# Side-chain swaps in a minibinder against a DUF1844 protein

The target was a DUF1844 domain-containing protein from Actinomycetota.

Target sequence: MSNTPDPENSRTNKTNEAGQEKLAELDRLRNEILSSSPEIVIANHCFGLFELAAIYLSDSPPRLRDATLAIDALAGLAGSIKGRLGEYELEILDGISQLRLAFVQMSTLSTETAKTD

Starting binder sequence: SREREENRLRIIRIFLSNGNVADVPPFYAVRLLLISADDEEEIRRRLDIALELLEESGLPRRRKRRLRRRFRLIAIVIIVFRRMRRRRRRRRRR

Predicted starting complex, target first:
């Protein structure tokens, strides 16, 4: 591990060096993404939509309308790339089914709570 | 809040019982439960509850073993990450 702190105090030179360091950091990030298979990167985006839907469903009270948006977005994305995510496809399709089941059950809970009040 | 915790536990039960065939949905549901905890003691308490729900599930023994490891691992990762963040905040105040 290299710990070489940089010098400083020329405003013009430090601004140029900070800008070049930012660009190098962005380039390293870009290379890291490109070194991963696109299936993994896209699957992670799908998992993000799954988690967003779960967040809405588990809110108090459940944010059912917002959850349907996230579920529909995930389903639309999965449908448009059907057959192209290999082993991750099962995870995503199961996730959509589970979200829809959870939506129904959380909807029933919201109706049941309103009746008892 | 307590109500959010209850709702998250309900979702975990659903993901462990209703035709679940994949590990990612229950994993992310448990991750949400743990990452929303206020402190390390609460993370451990919630992990114990999630593990209990997993053991009560009807999932095959092989899947339970795999998910158990993943639930424990994510709890450790969250705890370590929080400890690292506390150390960085203290250095900045120096």

All structures and effects on binding described here are a model's predictions, presumably reasonable guesses, and none was measured.

1. The first candidate carried Y28L, in the binder's second helix, and its predicted affinity was much higher than the starting design's. Tyrosine had rested against target F47, F50 and E51, and leucine reached the same residues. With the partners unchanged, the gain may have come from fit: a compact, nonpolar side chain could suit the phenylalanines better than a large ring with a hydroxyl to accommodate. This candidate became the template, the design on which further swaps were made.

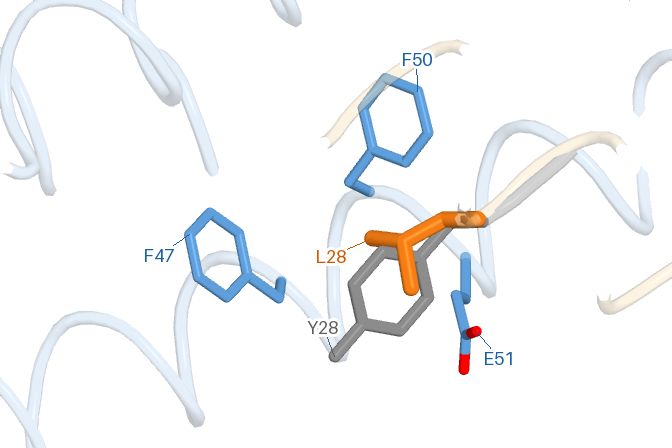
Y28L beside target F47, F50 and E51, with the old side chain gray, the new one orange and the target's residues blue. In every panel, a dashed line is a polar contact in that particular model; the text counts only contacts that most of the models share.

2. N18Q, in the loop after the binder's first helix, had a strongly negative predicted effect. Neither residue made steady contact with the target in this comparison, so contacts did not explain the loss. Asparagine often supports tight turns, and the longer glutamine may have suited the loop less well. The template kept N18.

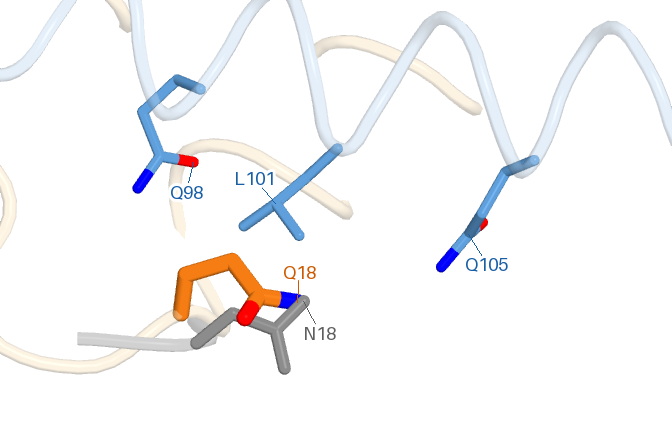
N18Q near target Q98, L101 and Q105.

3. With N20Q, in the same loop, predicted affinity was far lower. Binder N20 had formed a hydrogen bond to target D94, whereas the candidate could not be placed reliably on the target. Glutamine offers the same amide one carbon farther out, which suggests that reach or loop shape mattered. The swap was dropped.

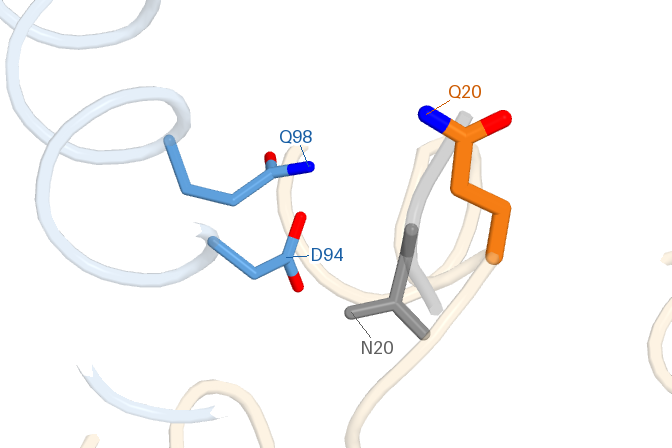
N20Q with target D94 and Q98.

4. Shortening a side chain in the binder's first helix with I14V lowered predicted affinity. Isoleucine had touched target L101, A102 and Q105, and valine no longer reached Q105. Binder I11 and F15 picked up target A102 and L99, respectively, but on this template that apparently did not compensate. I14 stayed.

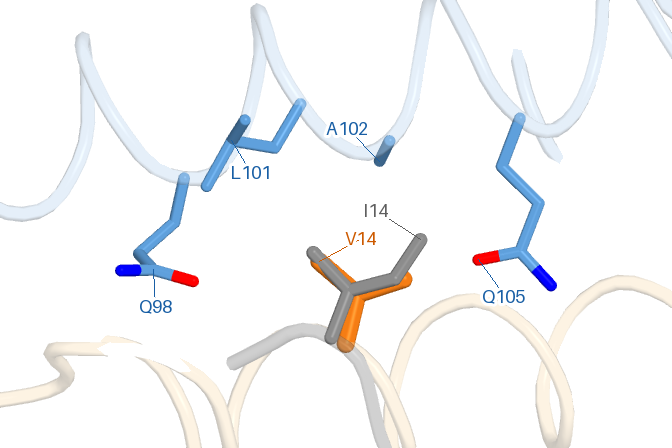
I14V among target Q98, L101, A102 and Q105.

5. For R8M, also in the first helix, the predicted effect was positive. Arginine had both leaned on target S58 and hydrogen-bonded to it, while methionine kept only the packing. Binder I11 gained target A102 and M106, and binder F15 gained target L99, although binder L32 lost target A54. An uncharged side chain may have let the helix settle more snugly, making the hydrogen bond dispensable. R8M joined the template.

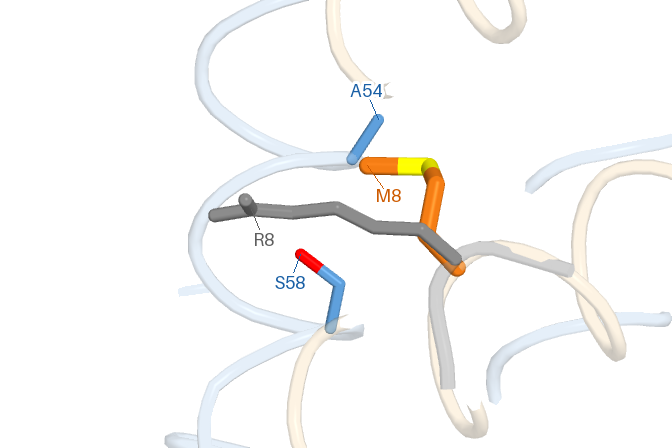
R8M near target A54 and S58.

6. D23P, at the start of the binder's second helix, brought a steep fall in predicted affinity. Aspartate had only grazed target E91, yet with proline the model found no convincing bound arrangement. Proline restricts the backbone and lacks an amide hydrogen, so it may have disturbed the neighboring binder residues that met target E91 and D94. The template retained D23.

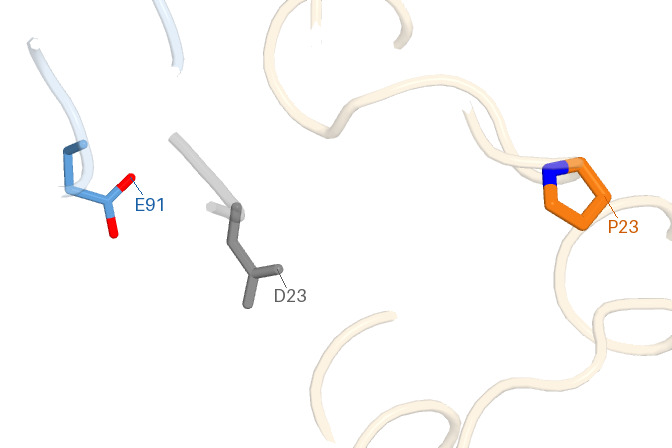
D23P beside target E91, with the candidate laid onto the template's pose.

7. Predicted affinity was higher with M84E, in the binder's fourth helix. Neither side chain had a lasting contact with the target, so the interface offered no explanation. Glutamate might have stabilized this arginine-rich helix by offsetting some of its positive charge. The swap was carried forward.

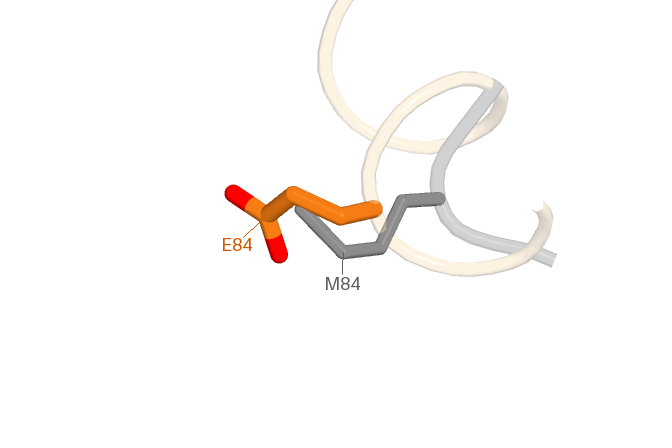
M84E, with no target residue close enough to be drawn.

8. V80P, in that same helix, had a negative predicted effect. This position, too, stayed clear of the target before and after the swap. Proline interrupts a helix's backbone hydrogen bonds, so damage to the binder's own fold was a plausible cause. V80 was kept.

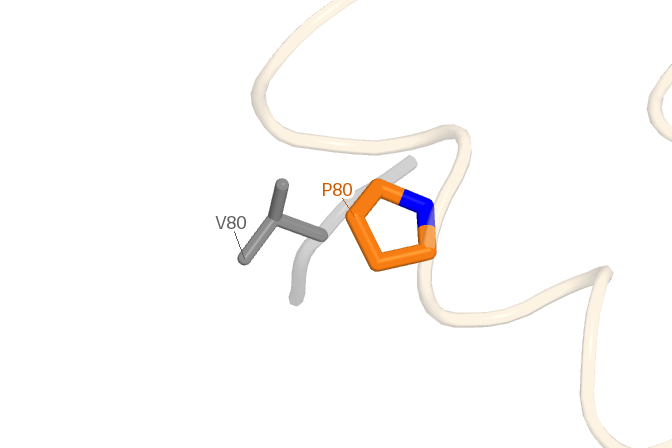
V80P, with no target residue near enough to appear.

9. I14V was tried again, on a template now containing R8M and M84E, and predicted affinity was essentially unchanged. Here isoleucine touched target A102 and Q105, and valine held both while adding target L101. Keeping Q105 within reach may explain the difference from candidate 4, a reminder that a swap's effect can depend on its surroundings. With no clear gain, the template kept isoleucine.

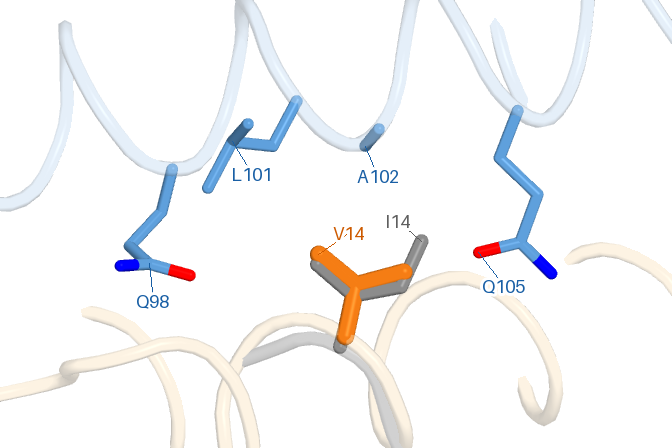
The repeated I14V swap with target Q98, L101, A102 and Q105.

10. At the same binder position, I14T gave a much lower predicted affinity. Isoleucine had packed against target A102 and Q105; threonine lay against target L101 and A102 and hydrogen-bonded to Q105. Threonine is about the size of valine, which this template had tolerated, so polarity was the likelier problem. The new bond probably failed to repay the cost of putting a hydroxyl beside nonpolar side chains. The candidate was set aside.

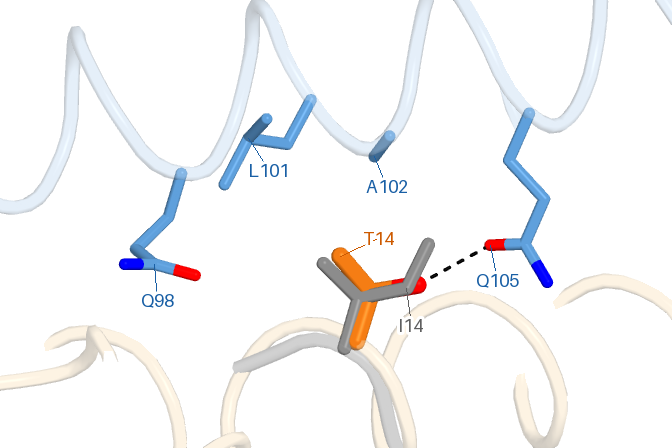
I14T among target Q98, L101, A102 and Q105.

11. The predicted effect of R4L, near the beginning of the binder's first helix, was strongly negative. Arginine had lain along target D59, a loop residue, and formed a salt bridge with it. With leucine, the binder's position became uncertain. Leucine cannot pair with a carboxylate, so the loss of that charged anchor was a likely reason. R4 remained.

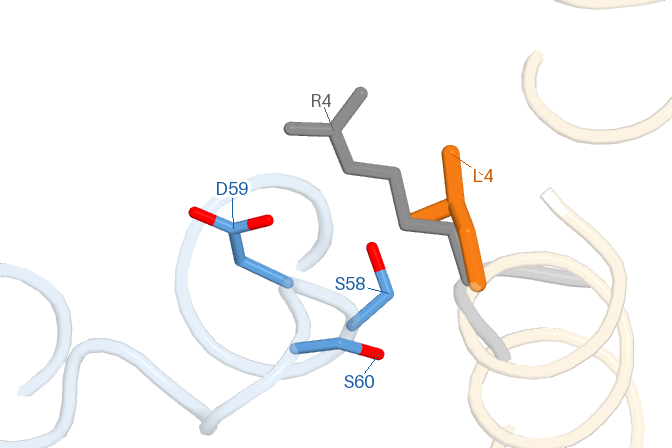
R4L next to target S58, D59 and S60.

12. N7A, a turn farther along that helix, also left predicted affinity far lower. Asparagine had hydrogen-bonded to the backbone of target S58 and D59 and nestled against S58 and M106. No dependable binding geometry emerged for the alanine candidate. A methyl group cannot make those bonds, which probably helped fix the binder where the target's helix gave way to a loop. The template was left as it was.

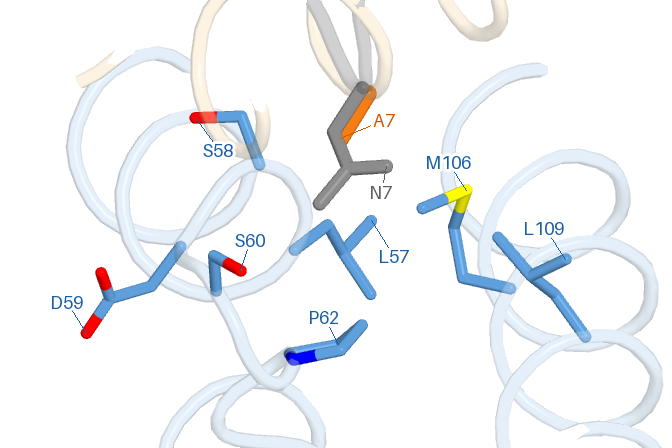
N7A near target S58, D59 and M106, with the candidate overlaid on the template's pose.

13. E3D, near the binder's N terminus, had a roughly neutral predicted effect. Glutamate had rested on target S60, and the shorter aspartate only brushed it. The charge was preserved, and this peripheral contact seemed to contribute little. The template stayed with E3.

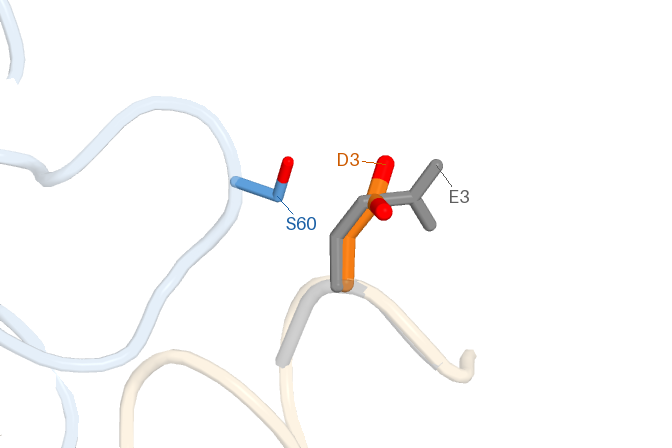
E3D beside target S60.

14. Predicted affinity dropped sharply with F15T, in the binder's first helix. Phenylalanine had packed against target F50, Q98 and L99, whereas threonine scarcely reached Q98. The binder shifted, losing the packing of its R4 on target D59 and its I11 on target A102, along with the backbone hydrogen bond from its V21 to target D94. These scattered losses suggested that the large ring helped seat the whole binder. F15 was retained.

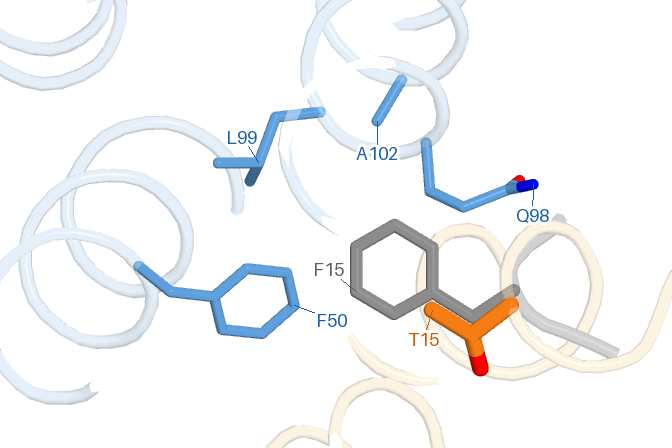
F15T with target F50, Q98, L99 and A102.

15. For L32M, in the binder's second helix, the predicted effect was negative. Leucine had contacted target E51 and I55, and methionine kept both and added target A54. The contacts therefore did not account for the result, though the flexible methionine may have fitted less firmly than branched leucine. The swap was not adopted.

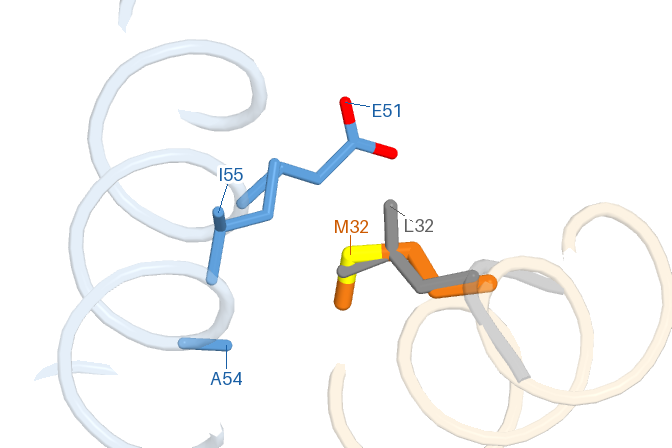
L32M against target E51, A54 and I55.

16. L32N made predicted affinity much lower. Where leucine had packed against target E51 and I55, asparagine only skimmed target I55 and S58. Binder I11 also lost target A102 and M106. A polar amide was probably a poor partner for I55, and the loosening appeared to spread to the first helix. The template kept L32.

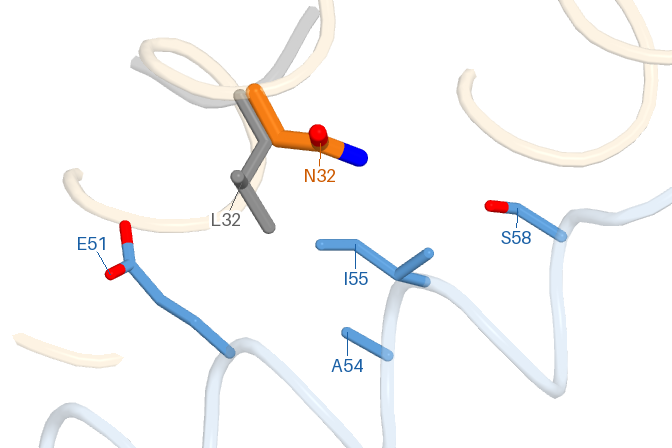
L32N near target E51, A54, I55 and S58.

The best design overall was candidate 7, combining Y28L, R8M and M84E. Its interface was modelled with confidence, and its predicted affinity was far higher than the starting design's.

Final binder sequence: SREREENMLRIIRIFLSNGNVADVPPFLAVRLLLISADDEEEIRRRLDIALELLEESGLPRRRKRRLRRRFRLIAIVIIVFRRERRRRRRRRRR

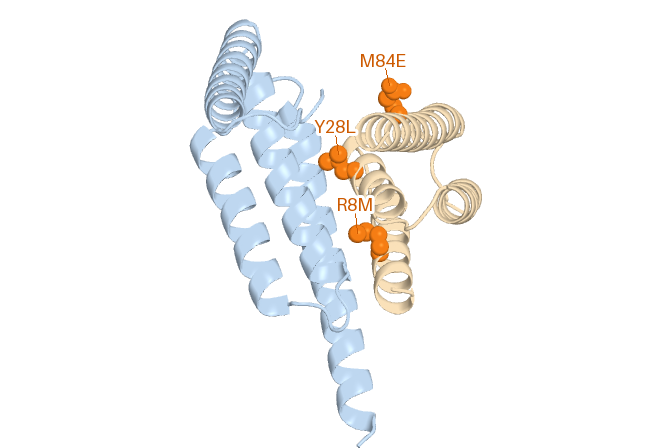
The whole final complex, with the target pale blue, the binder pale orange and the side chains that differ from the start shown as orange spheres.

Against this target, the predictions favored nonpolar side chains over the helical surface. These were a large ring at binder position 15 for target F50, Q98 and L99, leucine at 28 for target F47 and F50, and leucine at 32 for target I55. At binder position 14, facing target A102 and Q105, isoleucine was the safer choice and valine depended on context. Methionine was preferred to arginine at 8, beside target S58. Binder I11, V24 and P25 added packing but were never varied.

Around that surface, the predictions favored specific polar partners: binder R4 for target D59, binder N7 for the backbone of target S58 and D59, and binder N20 for target D94. Away from the interface, they preferred glutamate to methionine at binder position 84. They disfavored small polar residues at binder positions 14, 15 and 32, longer amides at 18 and 20, and proline at 23 or 80, and an added contact or hydrogen bond did not by itself mean higher predicted affinity.